A phenylalanine at the end of a helix marks this site on coenzyme PQQ synthesis protein D (PqqD) from Demequina. Around it lie aliphatic side chains and a proline-rich loop, and farther along are a strand edge and a helix bearing a glutamate and an arginine. The binder is a nanobody. All structures and outcomes here are in silico predictions, with binding judged by a model's interface score and never measured.

Target sequence: MPARSGPDAPMGLGADDRVRSVWDDVIERDGQMLVLSGNEVSLLSIVATEIARAAHDGITLEALADHLVEVFGPPQHTDGVDAVREIIDVLMQRGVMVIERPR

Starting nanobody: QVQLVESGGGMVQPGGSLRLSCAASGFTLSSYVLSWVRRAPGKGPEWVSTIEDNWPVRSYAESVEGRFTISRDNAKNTLYLQMNSLKPEDTALYYCAKGLAPILDFQPDYWGQGTQVTVSS

Predicted complex (target, then binder):
């Protein structure tokens, strides 16, 4: 997809924003999810699988970053919320994750 | 364009070792989730191992855990699979596969021709 440019370009997700995993079907094999959403099948990496699993019932980006640090340790190249946002953006593009409004 | 070229396969006796290489061009390896996948004669593709980027997560199929080690050399832009204690059931065509983080694409165009590993007495 080309880069977005237009009056309605999406704002980046912040630490307090919540996301929730969605799918039509899923199977797990060897610690990775294979996810069906619409006509798209996506094989998630180990880290992305953990994100999708942790977001099953909804989670903030901050809590998710903290969770990944507990499971995998600190990220090597970017801040934890930024690293999670990068992955979430891709998952949303594939229809595997949605933004969830806070209650 | 992205290219991945596998090498290092060959014939080896059971218990032997091989190191597979995957040379990348058109992208920086450390920016992607990378995997080794193998296809034995008459069987479908089997995931072998994955190495991730931001989180230094390495993972292995149960059948190879403890025997195989995935690694990368950023200076050479090359992914490796060190295979030790090889068994006849490891005989397969081995491919490296590039995923867009965090998604692994299984499109044939993102895995090369592969490198053959044959383990026999």

Numbering runs sequentially along each chain and follows no antibody scheme. The nanobody's CDR2 faces that phenylalanine, target F72, while CDR3 lies between the strand around target L43 and the helix carrying target E86 and R94. Every substitution is made in the nanobody, and each mutant is compared with the parent sequence, the best design up to that point.

The first mutant combines E52S and F106V. In CDR2, E52 hydrogen-bonds to target S45 and the backbone of I46 and V47, while F106 in CDR3 rests on target L43. The mutant scores below the parent sequence, and the model cannot place it with confidence. Both new side chains may be too short to reach their partners, but their effects cannot be separated.

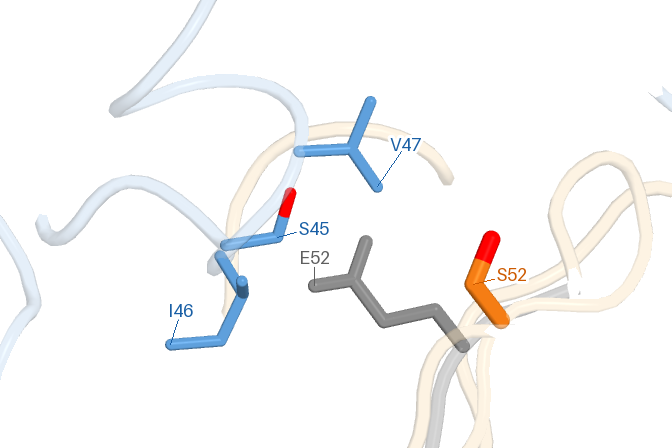
E52S beside target S45, I46 and V47, with the old side chain gray, the new one orange and target residues blue. Here and below, any dashes link polar atoms that lie close in one sampled model; the description keeps to bonds found in a majority of the models.

P102G removes a CDR3 proline that packs against target A48, I87, V90 and L91 and shares a backbone hydrogen bond with S45. This mutant is superior by the score and becomes the parent sequence. G102 keeps the backbone bond, and although the ring's packing is gone, binder L100 now meets target V90 and A101 meets target E86. Release from proline's constraint probably lets the loop settle against the helix.

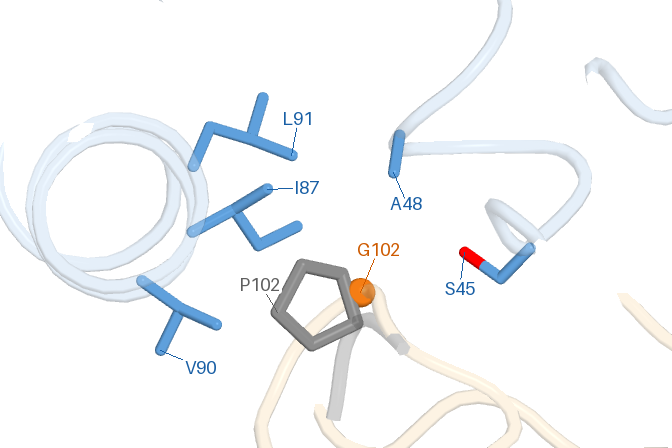
P102G among target S45, A48, I87, V90 and L91.

I103R and L104G alter neighbors in CDR3. I103 lies against target V90 and R94, and L104 pairs with the backbone of target L43 while touching L43 and S45. The pair scores below the parent sequence. R103 takes over the backbone bond but sits close to target R94, and G104 hardly reaches the strand. Charge repulsion and lost packing are both plausible causes.

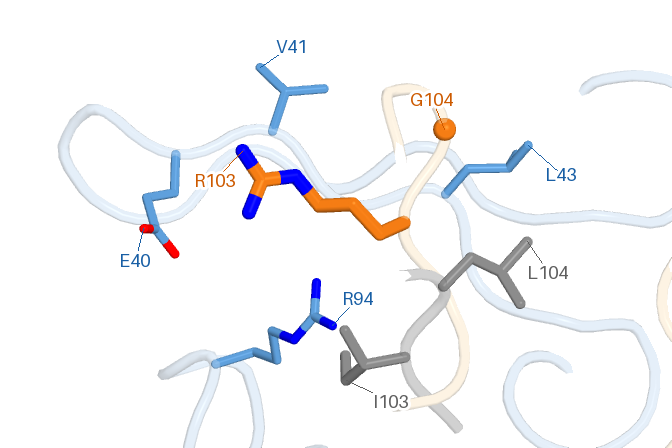
I103R and L104G near target L43 and R94, with the old binder laid onto the new pose.

L100G and I103L change two residues that touch target V90, the second also touching R94. The score is essentially unchanged, and the parent sequence stays, as it does after any tie. L103 keeps the isoleucine's partners, whereas G100 has no lasting contact. The leucine at 100 appears dispensable, and position 103 seems to accept either aliphatic shape.

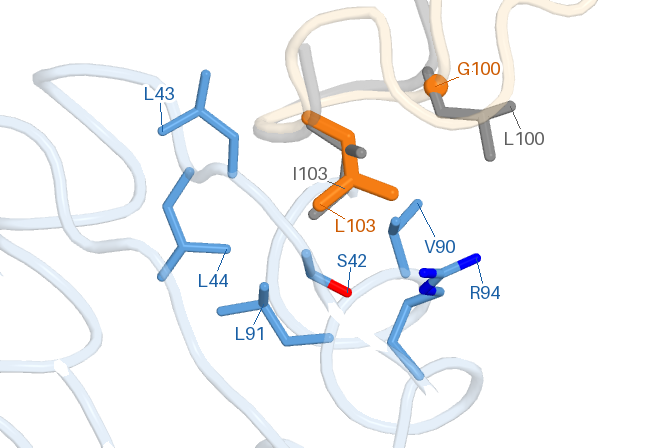
I103L and L100G with target L44, V90, L91 and R94.

The next mutant carries W55S, P56G and L104G. In CDR2, W55 nestles among target V47, L68, F72, P75 and A83, and P56 leans on target Q76; L104 lies along the target strand. It is far inferior by the score, with no reliable pose. Serine would leave the hydrophobic pocket largely empty, though the two glycines may also loosen their loops.

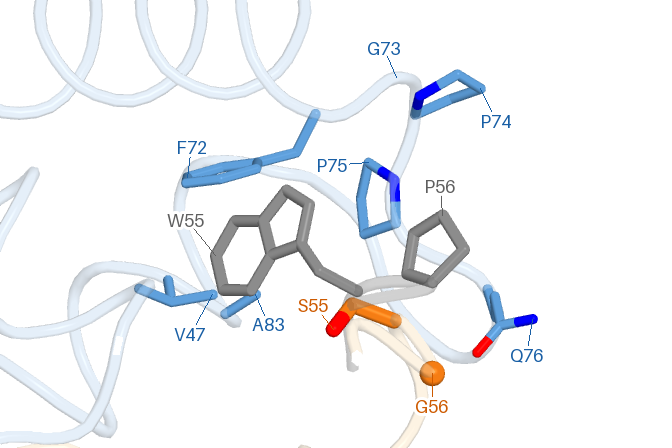
W55S and P56G near target V47, F72, P75 and Q76, with the mutant laid onto the earlier design's pose.

E52L and S59F replace the glutamate bonded to target S45, I46 and V47 and a CDR2 serine that touches target I46. The result falls far below the parent sequence, and its placement is uncertain. Leucine cannot accept the glutamate's hydrogen bonds, which is a likely cause, although crowding by phenylalanine may contribute.

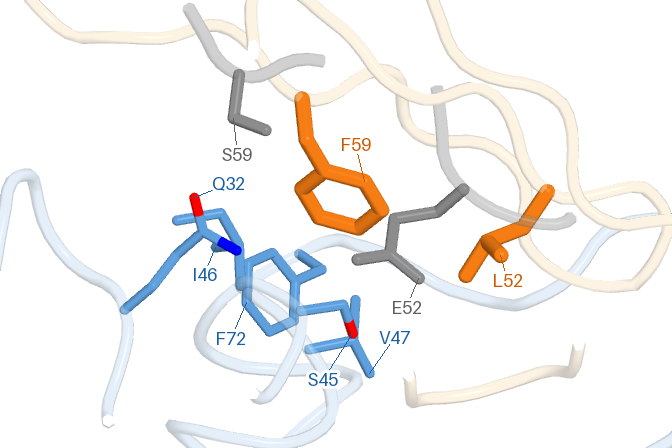
E52L and S59F with target Q32, S45, I46 and V47.

N54Q lengthens a CDR2 residue that pairs with the backbone of target Q76, touches T78 and A83, and hydrogen-bonds to E86. The mutant scores level with the parent sequence. Q54 retains all of these contacts except T78, and binder S59 gains a hydrogen bond to target Q32. The longer amide can apparently do much the same job.

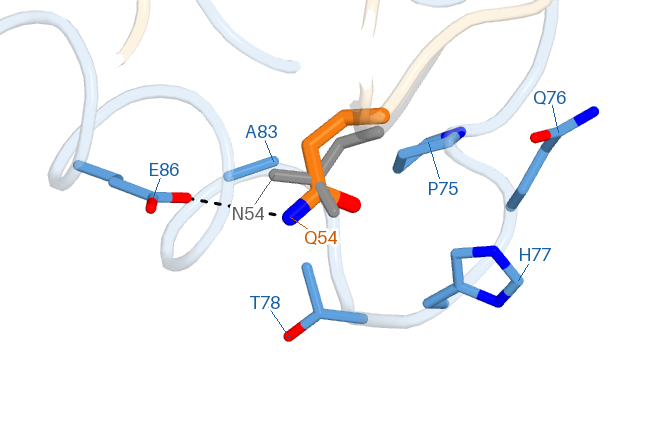
N54Q beside target Q76, T78, A83 and E86.

L104T puts a smaller, polar residue where leucine covers target L43 and S45. By the score, the two are comparable. T104 preserves the backbone pairing with target L43 and trades packing on that residue for another hydrogen bond to its backbone. Threonine suits extended strands, so the pairing may matter more here than hydrophobic bulk.

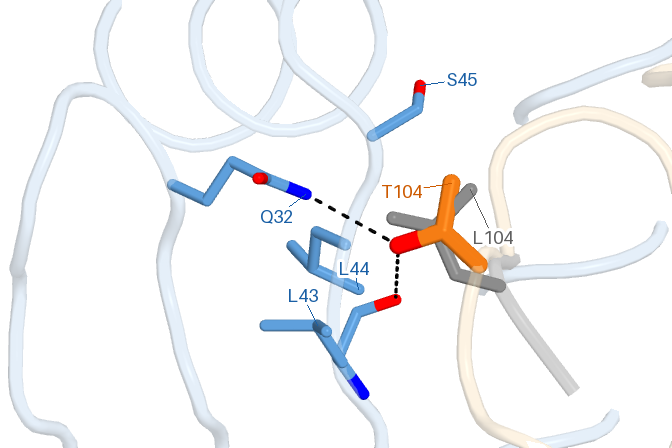
L104T along target L43, L44 and S45.

E52R, D53N and P56A come together in CDR2. E52 holds target S45 and the adjoining backbone, D53 sits near the like charge of target E86, and P56 touches target Q76. This mutant scores far below the parent sequence and yields no trustworthy complex. Arginine puts a long cationic donor where an acceptor sat, which probably outweighs any relief from neutralizing D53.

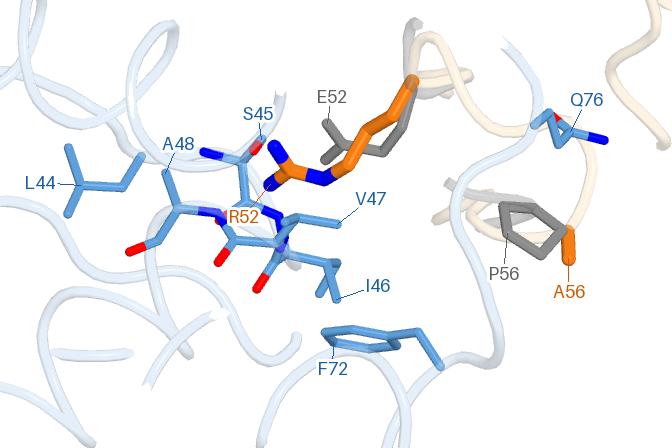
E52R and P56A near target S45, I46, V47 and Q76, with the mutant laid onto the earlier design's pose.

W55S and L104G recur with P56 intact, removing the indole beside target F72 and the leucine on target L43. The mutant is far inferior by the score and cannot be positioned confidently. Keeping the proline is therefore no rescue. The emptied pocket is the likelier cause, since L104G costs less in its pairing with I103R.

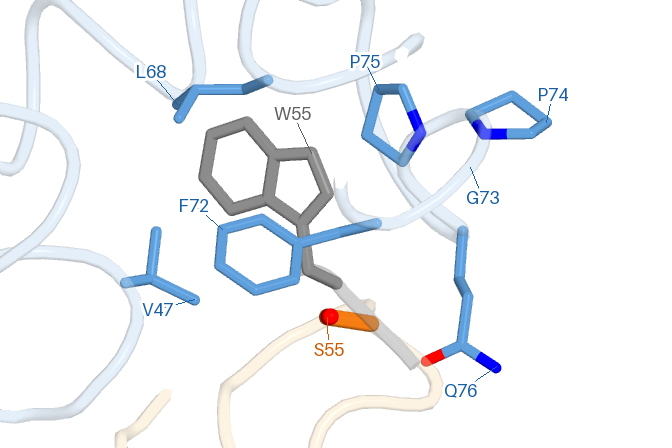
W55S among target V47, L68, F72 and P75, with the mutant laid onto the earlier design's pose.

G102L adds a side chain to the glycine whose backbone bonds to target S45. It scores about the same as the parent sequence. L102 loses that bond and lies against target R94, while binder I103 leaves target V90 and meets L43. The loop appears able to rearrange around a large residue, suggesting that the earlier gain owes more to removing proline than to glycine's small size.

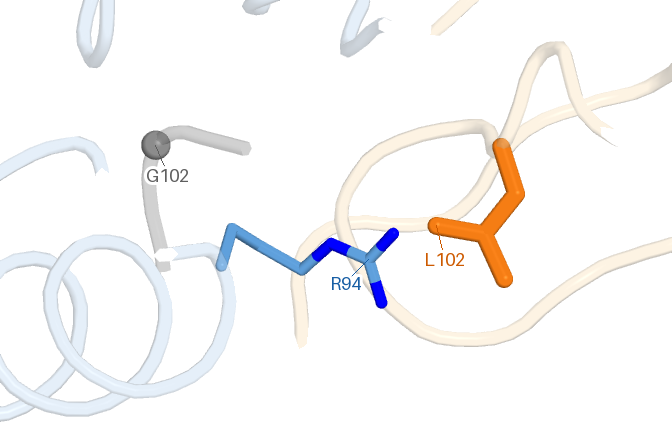
G102L beside target R94, with the old binder laid onto the new pose.

W55S is next paired with I103R, changing the occupant of the target's F72 pocket and the isoleucine on target V90 and R94. The score drops far below that of the parent sequence, and no dependable pose emerges. Every mutant containing W55S shares this outcome, which points to the lost ring, although the substitution is never tested alone.

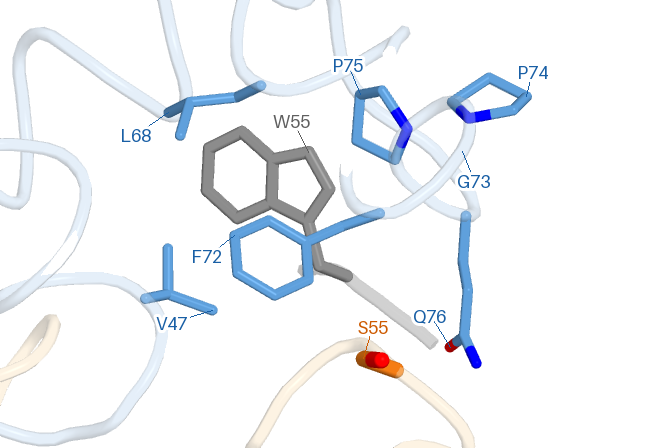
W55S with target V47, L68, F72 and P75.

N54T and V57W change the asparagine bonded to target Q76 and E86 and a CDR2 valine resting on target I46, V47 and F72. The mutant is neither superior nor inferior by the score. T54 keeps the backbone pairing but loses target E86, and W57 still covers target I46 and F72. Position 57 seems open enough to accommodate a large ring without profiting from it.

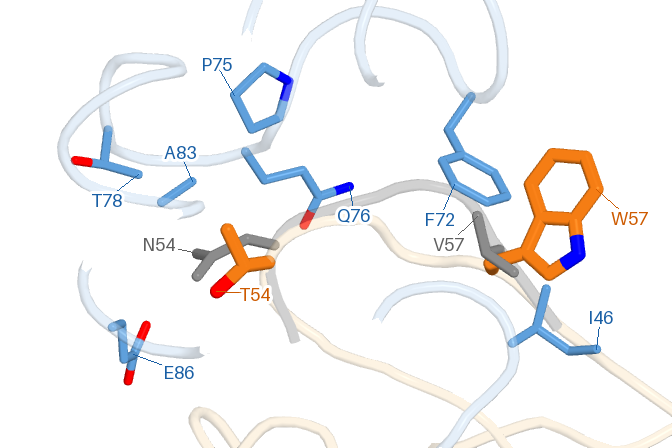
N54T and V57W with target I46, F72, Q76, A83 and E86.

W55Y and P56H exchange the aromatic ring in the target's F72 pocket and the proline against target Q76. This mutant scores above the parent sequence, and both substitutions are carried forward. Y55 and H56 keep their predecessors' partners, while binder D53 moves away from target E86 and forms hydrogen bonds with Q76. Binder N54 gives up its bond to target E86. A smaller ring, a freer backbone or both may let CDR2 fit the target loop more closely.

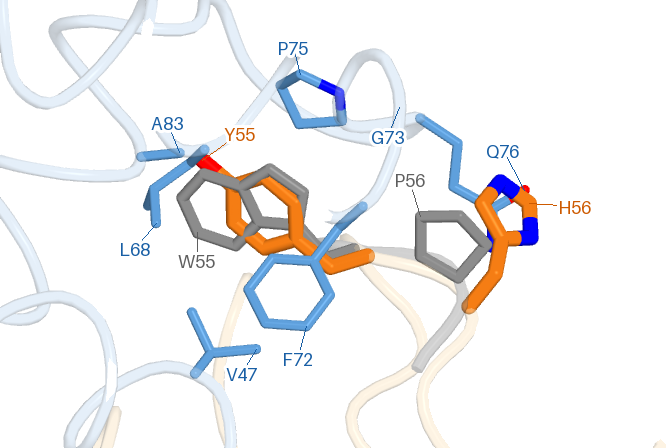
W55Y and P56H among target V47, L68, F72, P75 and Q76.

S30K, G99F and D105T span CDR1 and CDR3. S30 only grazes target H77, G99 has no persistent partner, and D105 forms a salt bridge with target R94. The mutant is superior by the score and becomes the parent sequence. The salt bridge disappears and none of the new side chains makes a substantial contact, but binder A101 gains target V90 and I103 gains target L91. A shift of CDR3 toward the helix may help, though the contacts do not clearly explain the gain or assign it to one substitution.

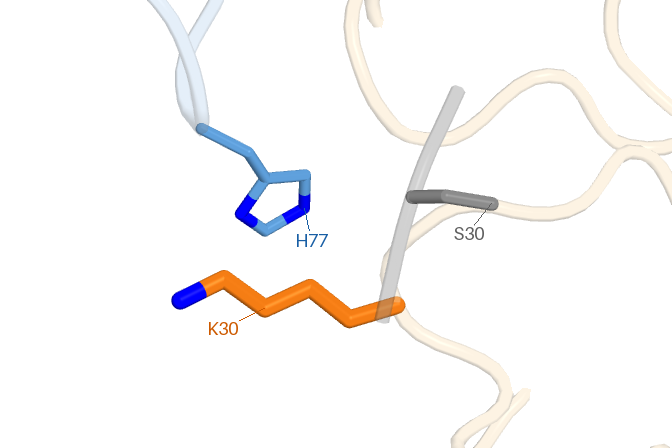
S30K near target H77, with the old binder laid onto the new pose.

T50P, E52H and F106L replace a CDR2 threonine with no regular target contact, the glutamate at target S45, I46 and V47, and the ring on target L43. Together they score far below the parent sequence. H52 bonds to the backbone of target I46 alone, L106 loses touch with the target, and binder D53 swings from target Q76 to S45. The incomplete hydrogen-bond network is a likely cause, and proline may also distort the base of CDR2.

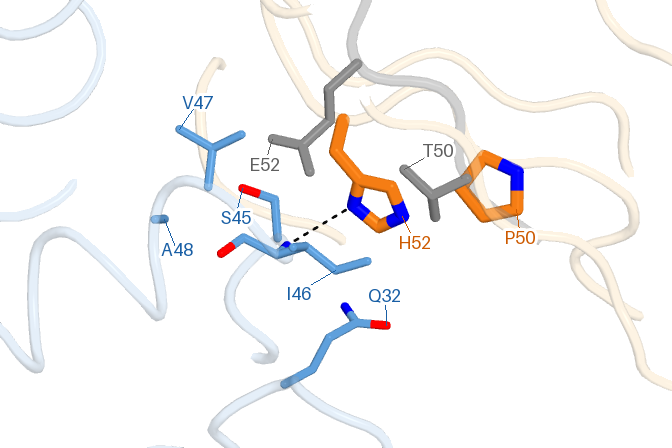
E52H and T50P with target Q32, S45, I46 and V47.

Another mutant joins N54D, V57Y and F106L. N54 now hydrogen-bonds along target Q76, H77 and T78, V57 touches target I46, V47 and F72, and F106 covers target L43. By the score it is far inferior. Of its hydrogen bonds, position 54 keeps only the backbone pairing, and its new charge lies near target E86. Y57 remains on target I46 and F72, while L106 disengages. Since tryptophan is tolerated at 57 in an earlier mutant, suspicion falls mainly on the other two substitutions.

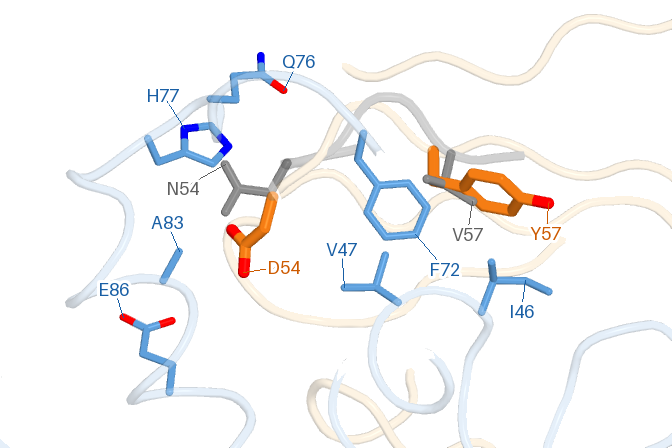
N54D and V57Y with target I46, F72, Q76, H77 and E86.

K30S, V33A and E52D alter a lysine that brushes target H77, a CDR1 valine with no stable target contact, and the glutamate bonded to target S45, I46 and V47. The mutant scores below the parent sequence. S30 packs against target H77, but D52 scarcely reaches target V47, and binder D53 loses its bonds to target Q76 and H77. Aspartate keeps the charge while being one methylene shorter, so reach probably matters, though the CDR1 substitutions may share the cost.

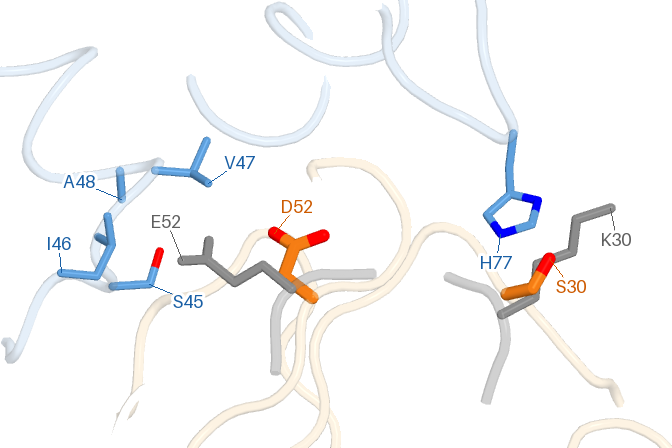
E52D and K30S with target S45, I46, V47 and H77.

The best design overall carries S30K, W55Y, P56H, G99F, P102G and D105T. It scores far above the starting nanobody, and its interface is predicted with confidence.

Final sequence: QVQLVESGGGMVQPGGSLRLSCAASGFTLKSYVLSWVRRAPGKGPEWVSTIEDNYHVRSYAESVEGRFTISRDNAKNTLYLQMNSLKPEDTALYYCAKFLAGILTFQPDYWGQGTQVTVSS

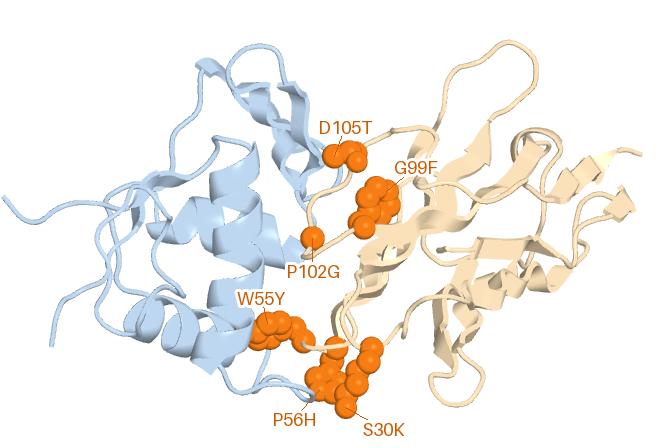
The whole final complex, with the target pale blue, the binder pale orange and side chains that differ from the start shown as orange spheres.

The predictions favor a binder with two anchors in CDR2. One is glutamate at 52, long enough to reach target S45 and the backbone of I46 and V47, where the first turn of a helix offers free amide groups to a carboxylate. Every mutant that replaces it scores lower, although each carries other substitutions too. The second is an aromatic ring at 55, filling the pocket of target V47, L68, F72, P75 and A83; tyrosine with histidine at 56 does best. Between the anchors, D53 and a neutral polar residue at 54 hydrogen-bond to the target loop around Q76, while a hydrophobic residue at 57 covers target I46 and F72.

In CDR3, the predictions favor a residue other than proline at 102, an aliphatic side chain at 103 against target V90, L91 and R94, and leucine or threonine at 104 to pair with the backbone of target L43. Phenylalanine at 106 appears worth keeping, whereas the leucine at 100 and the salt bridge from 105 seem expendable. Predicted binding is poorer in mutants that shorten or neutralize the glutamate at 52 or reverse its charge, empty the aromatic pocket, put glycine at 104, or introduce a like charge beside target E86 or R94.